The surface this nanobody covers on ZapA, a cell division protein from Hyphomicrobiales, consists of helical stretches and a connecting loop, with hydrophobic side chains set among charged ones. Every structure and outcome described here is computed, not measured.

Target: MAQIIVTINGRSFRMACDDGEEERLTALARRFDSAIDSLRGSFGEIGDLRLTVMAGIMVTDELVERERRLAALQDEVDSLREARRVALDSSARNDAELAGKIVNAAERIEALADGLARSLRPADA

Starting binder: QVQLQESGGGLVQAGGSLRLSCAASGNPFDRNIMGWYRQAPGKEREFVAAIIRVGLTNYADSVKGRFTISRDNAKNTVYLQMNSLKPEDTAVYYCASGAGRYWGQGTQVTVSS

Modelled complex:
């Protein structure tokens, strides 16, 4: 168990955390403090409690908006995967048709060659 | 990165009205807090109004009751409705975002007596 000190809105907080989580918790505190700084610059001194509550609301709103955008991106990915599947199936069908035509042509060429060879060989008289 | 373009400035008689617009583009999370500032010749830039994405607003005392900040999140545009204009409101008005990380070029508002 480790302890770190973070600074939020000019106040120090001692926080316990699991070993190895120190940098992550510090980064989260810095990000939250940055939200407070942004609000203070635009809203002035409205009291520490109110400022902190507004920062929490602002960060929560950004989380919800990021969730909305993630869902929209997932929908776009699903649409592109379906389009890719349709395109690959069409390509596979075209390849199968072409392969069949090549085989048919090869069989016809072999049949002509066999017939020619047979007609030439019996004619040696 | 955020780009800001102000419009709507001009010359108006005292008691008149103007509406400023700020078209914003770029990272939407740097555009959560939007605001207006102004700078008169020979003076420091001063805060006018701010709005956050969820609609909470703040105004300088000198404009409270006369100016209204609003936003249209679908159009990525912030507005400043300025009513009952006074000669003291004459300044270059700047749109800002990201708590002042990004600024527009400014639009001149001149209020004649």
């Amino acid at each position: 168990m480790a302890q770190i000190i973070v600074t939020i809105n000019g106040r120090s907080f001692r926080m316990a955390c699991d070993d190895g989580e120190e940098e992550r918790l510090t980064a989260l505190a810095r990000r939250f403090d940055s939200a407070i700084d942004s609000l203070r610059g635009s809203f002035g001194e409205i009291g520490d409690l109110r400022l902190t509550v507004m920062a929490g609301i602002m960060v929560t709103d950004e989380l919800v908006e990021r969730e909305r955008r993630l869902a929209a991106l997932q929908d776009e990915v699903d649409s592109l995967r379906e389009a890719r599947r349709v395109a690959l199936d069409s390509s596979a069908r075209n390849d199968a048709e072409l392969a069949g035509k090549i085989v048919n042509a090869a069989e016809r060429i072999e049949a002509l060659a066999d017939g020619l060879a047979r007609s030439l060989r019996p004619a040696d008289a | 990165q955020v780009q800001l373009q102000e419009s709507g400035g001009g010359l108006v008689q005292a008691g008149g009205s103007l509406r400023l617009s700020c078209a914003a583009s770029g990272n939407p999370f740097d555009r959560n807090i939007m605001g207006w500032y102004r700078q008169a010749p020979g003076k420091e830039r001063e805060f006018v109004a701010a709005i956050i994405r969820v609609g909470l607003t703040n105004y300088a005392d000198s404009v409270k009751g006369r100016f209204t900040i609003s936003r249209d999140n679908a159009k990525n545009t912030v507005y400043l409705q300025m009513n009952s204009l006074k000669p003291e409101d004459t300044a270059v008005y700047y749109c800002a975002s990201g708590a002042g990380r990004y600024w527009g070029q400014g639009t001149q508002v001149t209020v004649s007596s």

Numbering is sequential along each chain, not an antibody scheme. Each candidate is compared with the template, the best design so far.

## Candidate 1

If the binder undergoes arginine 53 to asparagine and alanine 99 to proline, its complex is predicted to form far less readily. In the template, Arg53 in CDR2 forms salt bridges with target Asp61 and Glu65, and Ala99 in CDR3 rests against target Ser38. Asparagine removes the charge and proline constrains the backbone, but no reliable pose emerges to separate their effects.

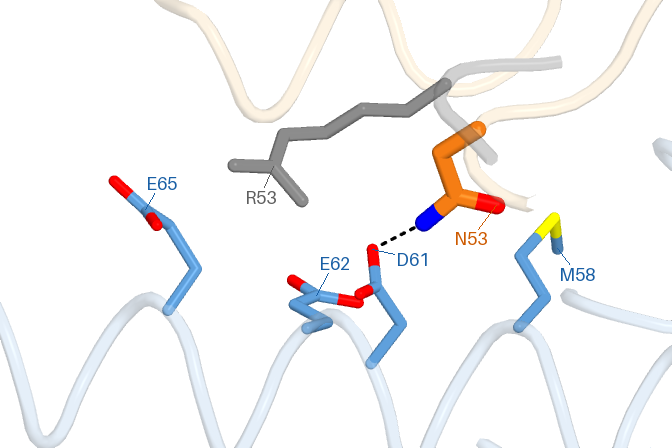
Arginine 53 to asparagine near Met58, Asp61, Glu62 and Glu65, with the old side chain gray, the new one orange and target residues blue. The close-ups each come from a single predicted structure, whose polar contacts are dashed; only those that persist from model to model count as bonds in the text.

## Candidate 2

Given arginine 53 to lysine alone, the binder is expected to bind worse. Its placement becomes uncertain even though the positive charge remains. Arginine's broad guanidinium group may span target Asp61 and Glu65 in a way lysine's amine cannot.

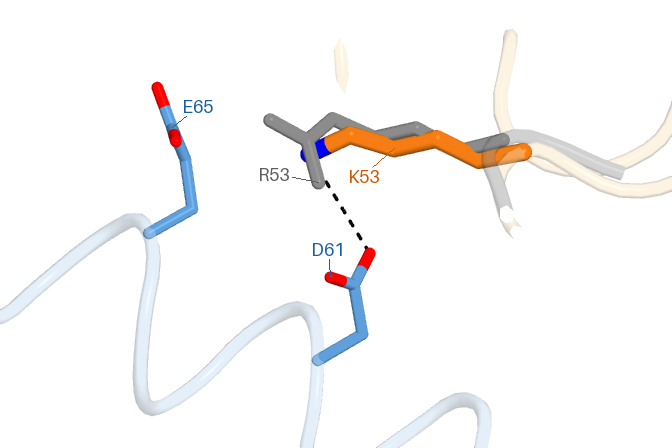
Arginine 53 to lysine, with target Asp61 and Glu65.

## Candidate 3

The phenylalanine 29 to leucine variant binds about the same in the prediction. In CDR1, Phe29 lies against target Glu62, Glu65, Arg66 and Arg69, whereas leucine only grazes Arg31, Met58 and Glu62. New packing elsewhere, on target Arg66, Leu39 and Gly41, may compensate. The template keeps phenylalanine.

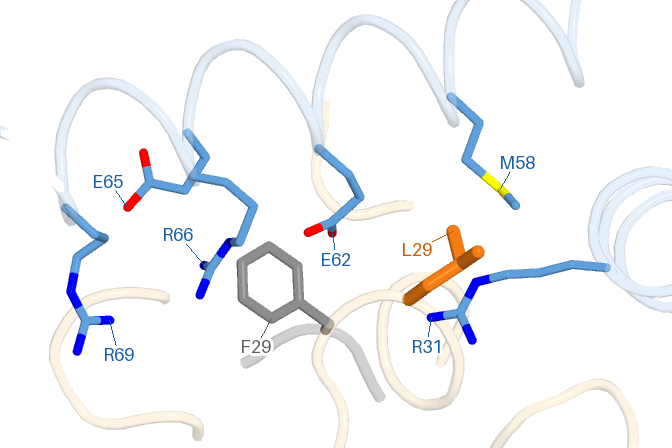
Phenylalanine 29 to leucine, with target Arg31, Met58, Glu62, Glu65, Arg66 and Arg69.

## Candidate 4

I'd call asparagine 32 to aspartate with threonine 57 to glutamate a loss for predicted binding. Binder Asn32 packs against target Met58 and hydrogen-bonds to Glu62, while binder Thr57 only brushes target Phe43. The candidate has no dependable pose. Aspartate could repel Glu62, though either new acid may be responsible.

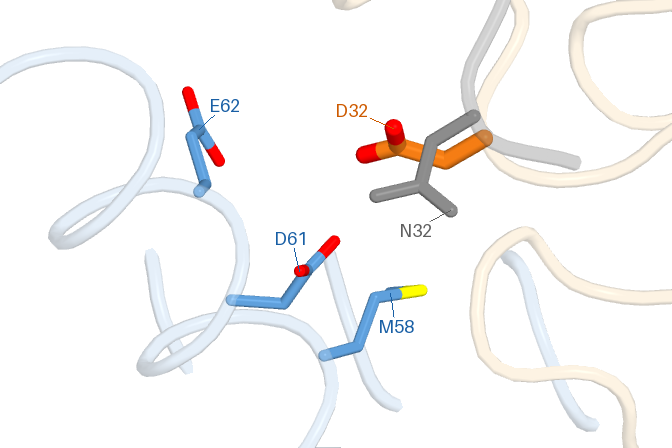
Asparagine 32 to aspartate, with target Met58, Asp61 and Glu62.

## Candidate 5

With isoleucine 33 to phenylalanine, the complex is predicted to form less readily. Binder Ile33 nestles against target Ser38, Leu39 and Met58, and the mutant cannot be placed with confidence. Since both residues are hydrophobic, the ring's size or shape is the likely problem.

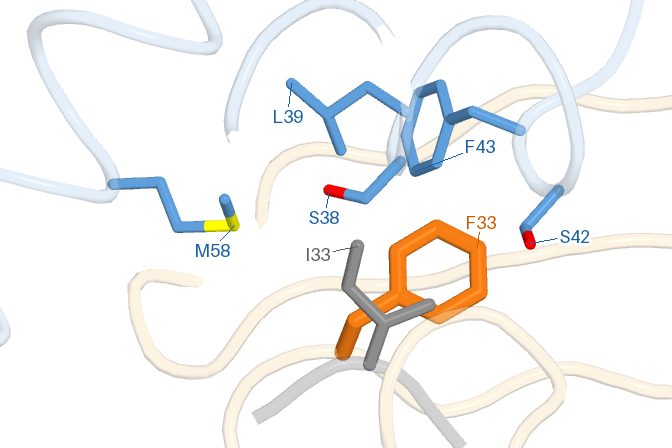
Isoleucine 33 to phenylalanine, with target Ser38, Leu39, Ser42, Phe43 and Met58.

## Candidate 6

If the binder is given phenylalanine 29 to tyrosine and isoleucine 33 to lysine, it is expected to bind far worse. No trustworthy pose results. Tyrosine adds a hydroxyl to the ring beside target Glu62 and Arg66, while lysine brings charge toward hydrophobic Leu39 and Met58. Burying that charge seems the likelier cost, but neither mutation is tested alone.

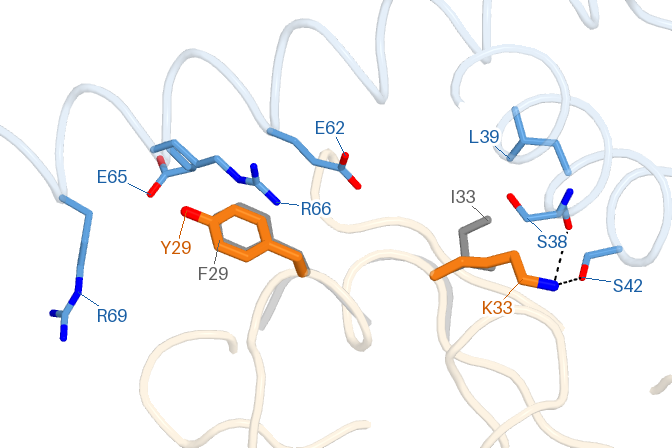
Isoleucine 33 to lysine and phenylalanine 29 to tyrosine, with target Ser38, Leu39, Ser42, Glu62, Glu65, Arg66 and Arg69.

## Candidate 7

For alanine 50 to methionine, the prediction is far worse binding. Binder Ala50 sits against target Ser42, and methionine leaves the pose unresolved. There is probably little room for more than a methyl group here.

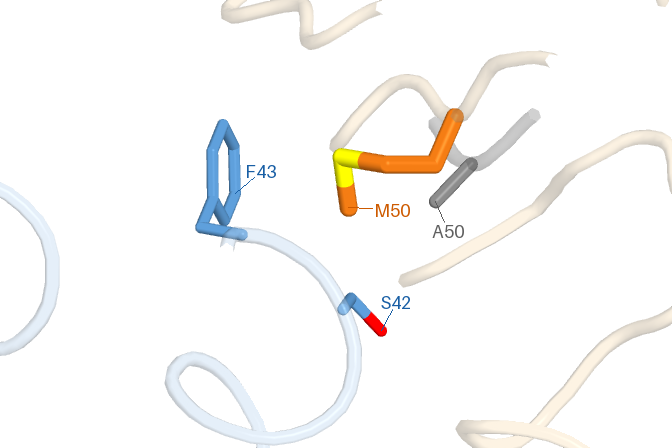
Alanine 50 to methionine, with target Ser42 and Phe43.

## Candidate 8

I'd call glycine 100 to leucine a win for predicted binding. This CDR3 glycine has no consistent target contact, and leucine only skims target Gly41 and Ser42. The clearer changes lie elsewhere: binder Ile33 and framework Phe47 gain packing on target Phe43, and framework Tyr37 gains a hydrogen bond to the Ser42 backbone as binder Asn58 loses its own. Leucine may act indirectly, reseating the binder around the target's loop. This candidate becomes the template.

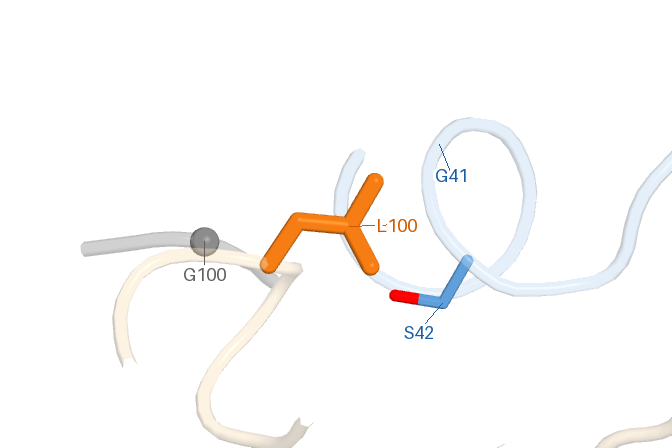
Glycine 100 to leucine, with target Gly41 and Ser42.

## Candidate 9

If the binder undergoes leucine 56 to glycine and leucine 100 to tyrosine, the modelled complex forms far less readily. Glycine gives up Leu56's hydrophobic packing on target Met54 and Ile57. Tyr100 packs against target Gly41 and hydrogen-bonds to Ser42, and binder Asn58 regains its Ser42 bond. However, binder Tyr37 loses its bond there and Phe47 leaves target Phe43 and Gly44. The new polar contacts apparently cannot offset these losses.

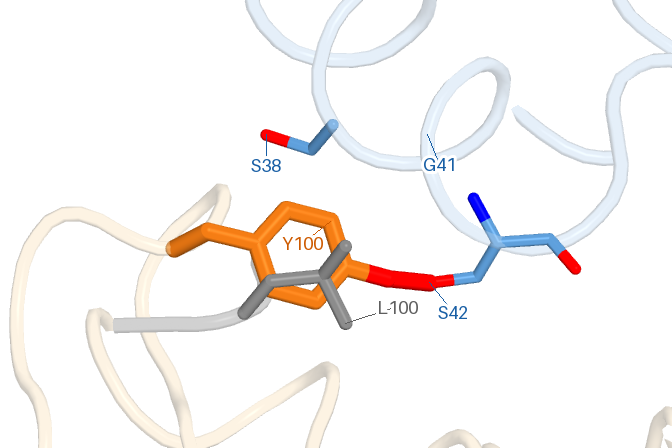
Leucine 100 to tyrosine, with target Ser38, Gly41 and Ser42.

## Candidate 10

Given isoleucine 51 to tyrosine, the binder is expected to bind far worse, with no credible pose. Binder Ile51 hardly meets target Phe43, so its contacts do not explain this. The position usually faces a nanobody's core, where tyrosine could distort CDR2.

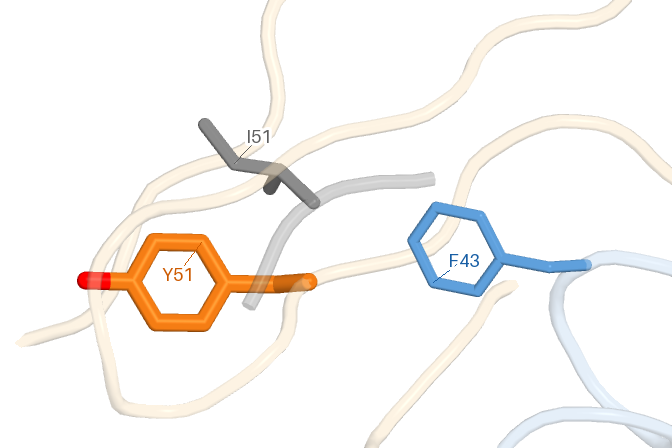
Isoleucine 51 to tyrosine, with target Phe43.

## Candidate 11

The variant with valine 54 to alanine and threonine 57 to serine binds better in the prediction. Binder residue 54 still packs against target Asp61, and the backbone of residue 57 still hydrogen-bonds to target Arg50. These unchanged contacts do not explain the gain, though removing branched side chains may ease CDR2's fit. Both mutations enter the template, with neither credited alone.

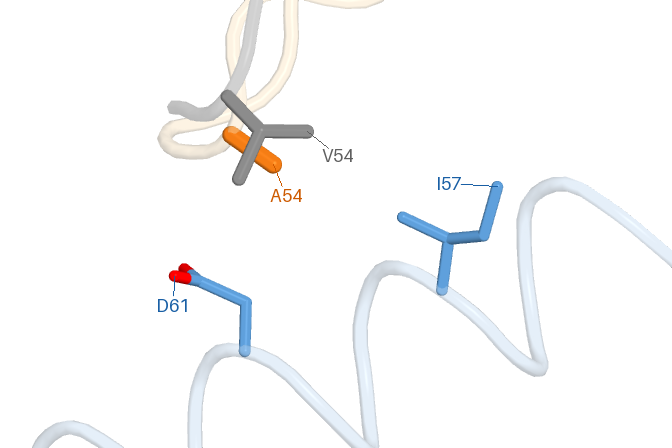
Valine 54 to alanine, with target Ile57 and Asp61.

## Candidate 12

I'd count alanine 99 to glycine with leucine 100 to arginine as a setback for predicted binding. Arg100 packs against target Gly41 and hydrogen-bonds to its backbone, going beyond leucine's light touch. Gly99, though, reduces alanine's packing on target Ser38 to a graze. The missing methyl, a looser CDR3 or the added charge could each outweigh the new bond.

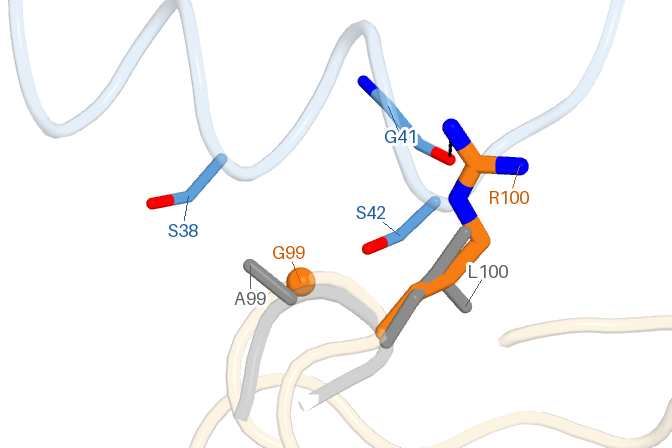
Leucine 100 to arginine and alanine 99 to glycine, with target Ser38, Gly41 and Ser42.

## Candidate 13

With arginine 53 to methionine and leucine 56 to isoleucine, the complex is predicted to form far less readily. Ile56 keeps leucine's contacts with target Met54 and Ile57, but neutral Met53 forfeits the salt bridges and scarcely reaches target Asp61. Binder Asn58 also loses its hydrogen bonds to target Arg50 and the Glu45 backbone. The lost charge is a plausible cause, though isoleucine may contribute.

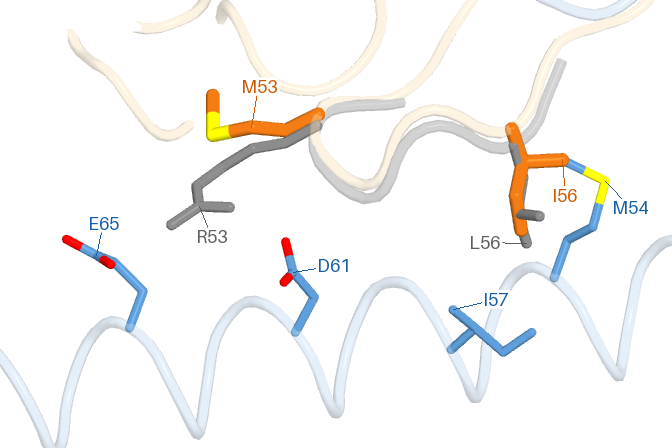
Leucine 56 to isoleucine and arginine 53 to methionine, with target Met54, Ile57, Asp61 and Glu65.

## Candidate 14

If the binder is given asparagine 58 to tyrosine, it is expected to bind far worse. In this template, Asn58 hydrogen-bonds to target Arg50 and the backbones of Phe43 and Glu45. Tyrosine offers only packing, on Phe43, Ile46 and Arg50. Binder Ser57 also loses its Arg50 bond, and Phe47 its contact with target Gly44. The loop seems to need a compact amide that can both donate and accept hydrogen bonds.

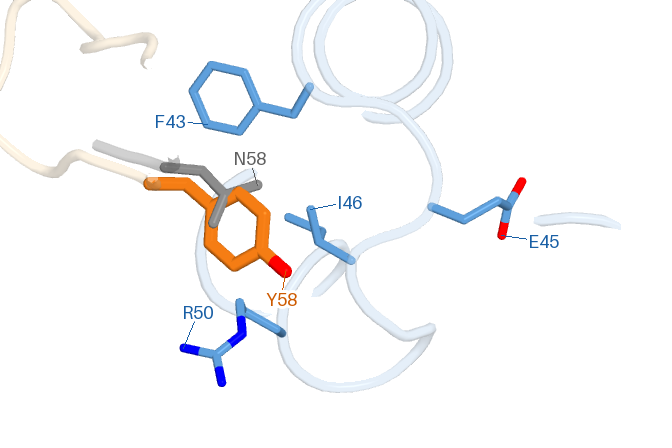
Asparagine 58 to tyrosine, with target Phe43, Glu45, Ile46 and Arg50.

## Candidate 15

For isoleucine 33 to serine with arginine 53 to histidine, the prediction is far worse binding. Serine barely reaches the target patch of Ser38, Leu39, Phe43 and Met58 that isoleucine covers. Histidine still touches target Asp61 and Glu65, but trades the salt bridges for a hydrogen bond to Asp61. Hydrophobic burial and charge pairing probably both suffer, in unknown shares.

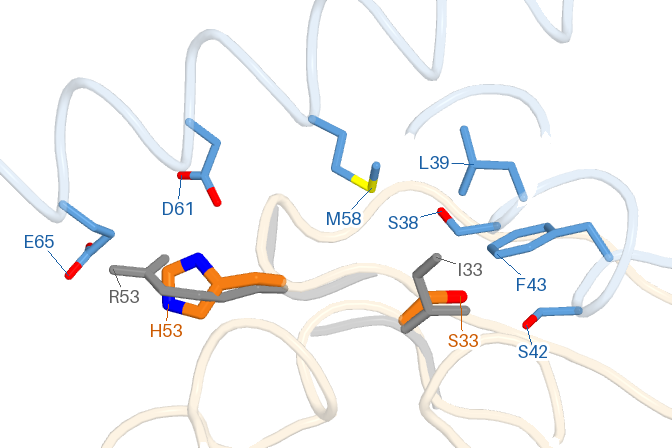
Isoleucine 33 to serine and arginine 53 to histidine, with target Ser38, Leu39, Ser42, Phe43, Met58, Asp61 and Glu65.

## Candidate 16

I'd call isoleucine 52 to valine with leucine 100 to isoleucine a loss for predicted binding. The shorter Val52 retains target Phe43 but no longer reaches Met58, while Ile100 skims target Gly41 and Ser42 much as leucine does. That points toward position 52, although an indirect effect from 100 remains possible.

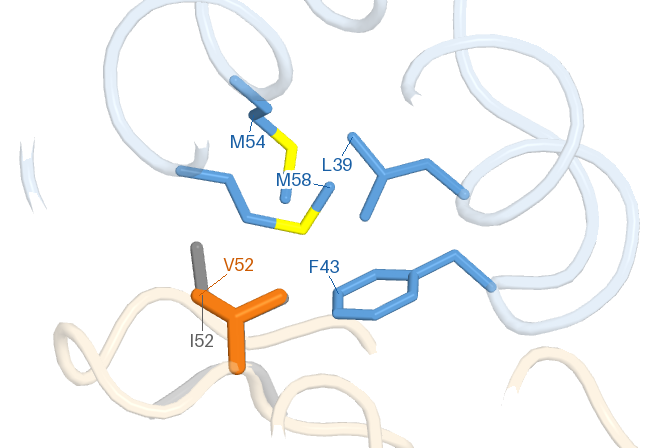
Isoleucine 52 to valine, with target Leu39, Phe43, Met54 and Met58.

## Candidate 17

If the binder undergoes alanine 50 to valine and leucine 56 to isoleucine, the modelled complex forms far less readily. Val50 adds target Ser42 to alanine's Phe43 contact, while Ile56 keeps target Met54 but loses Ile57. Binder Ser57 and Asn58 lose their hydrogen bonds to target Arg50, and Asn58 its bond to the Glu45 backbone. Extra bulk at 50 or altered branching at 56 may displace CDR2.

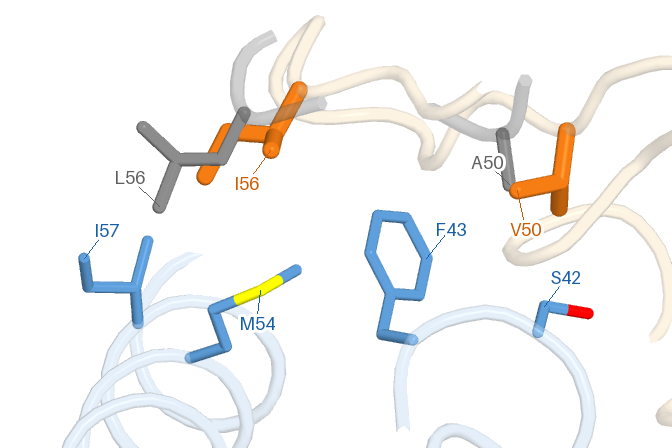
Leucine 56 to isoleucine and alanine 50 to valine, with target Ser42, Phe43, Met54 and Ile57.

## The resulting design

Candidate 11 is the best overall, carrying glycine 100 to leucine, valine 54 to alanine and threonine 57 to serine. It is predicted to bind far better than the starting binder, with moderate confidence in its interface.

Final binder: QVQLQESGGGLVQAGGSLRLSCAASGNPFDRNIMGWYRQAPGKEREFVAAIIRAGLSNYADSVKGRFTISRDNAKNTVYLQMNSLKPEDTAVYYCASGALRYWGQGTQVTVSS

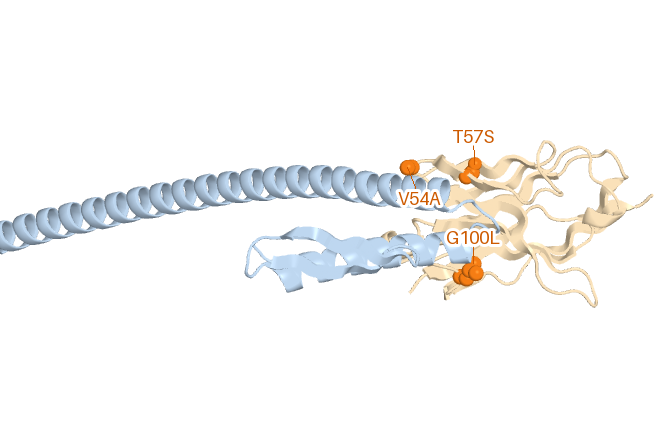
The final complex, with the target pale blue, the binder pale orange and side chains that differ from the start as orange spheres.

The predictions favor close-fitting hydrophobic side chains on target Leu39, Phe43 and Met58, supplied by binder Ile33, Phe47 and Ile52, with Leu56 covering target Met54 and Ile57. On the acidic side, they favor binder Arg53 against Asp61 and Glu65, and neutral Asn32 beside Glu62. The target's loop and Arg50 suit hydrogen bonding from binder Tyr37, Asn58 and the backbone of Ser57.

Small residues are favored at binder positions 50, 54 and 57, the latter two tested as a pair. Leucine at 100 helps despite little direct contact, and position 29 tolerates leucine. The predictions argue against added bulk at 33, 50, 51 or 58, and against replacing Arg53, even with lysine. Evidence on Asn32, Ile52, Leu56 and Ala99 comes only from combined mutations, so the case for keeping them is less certain.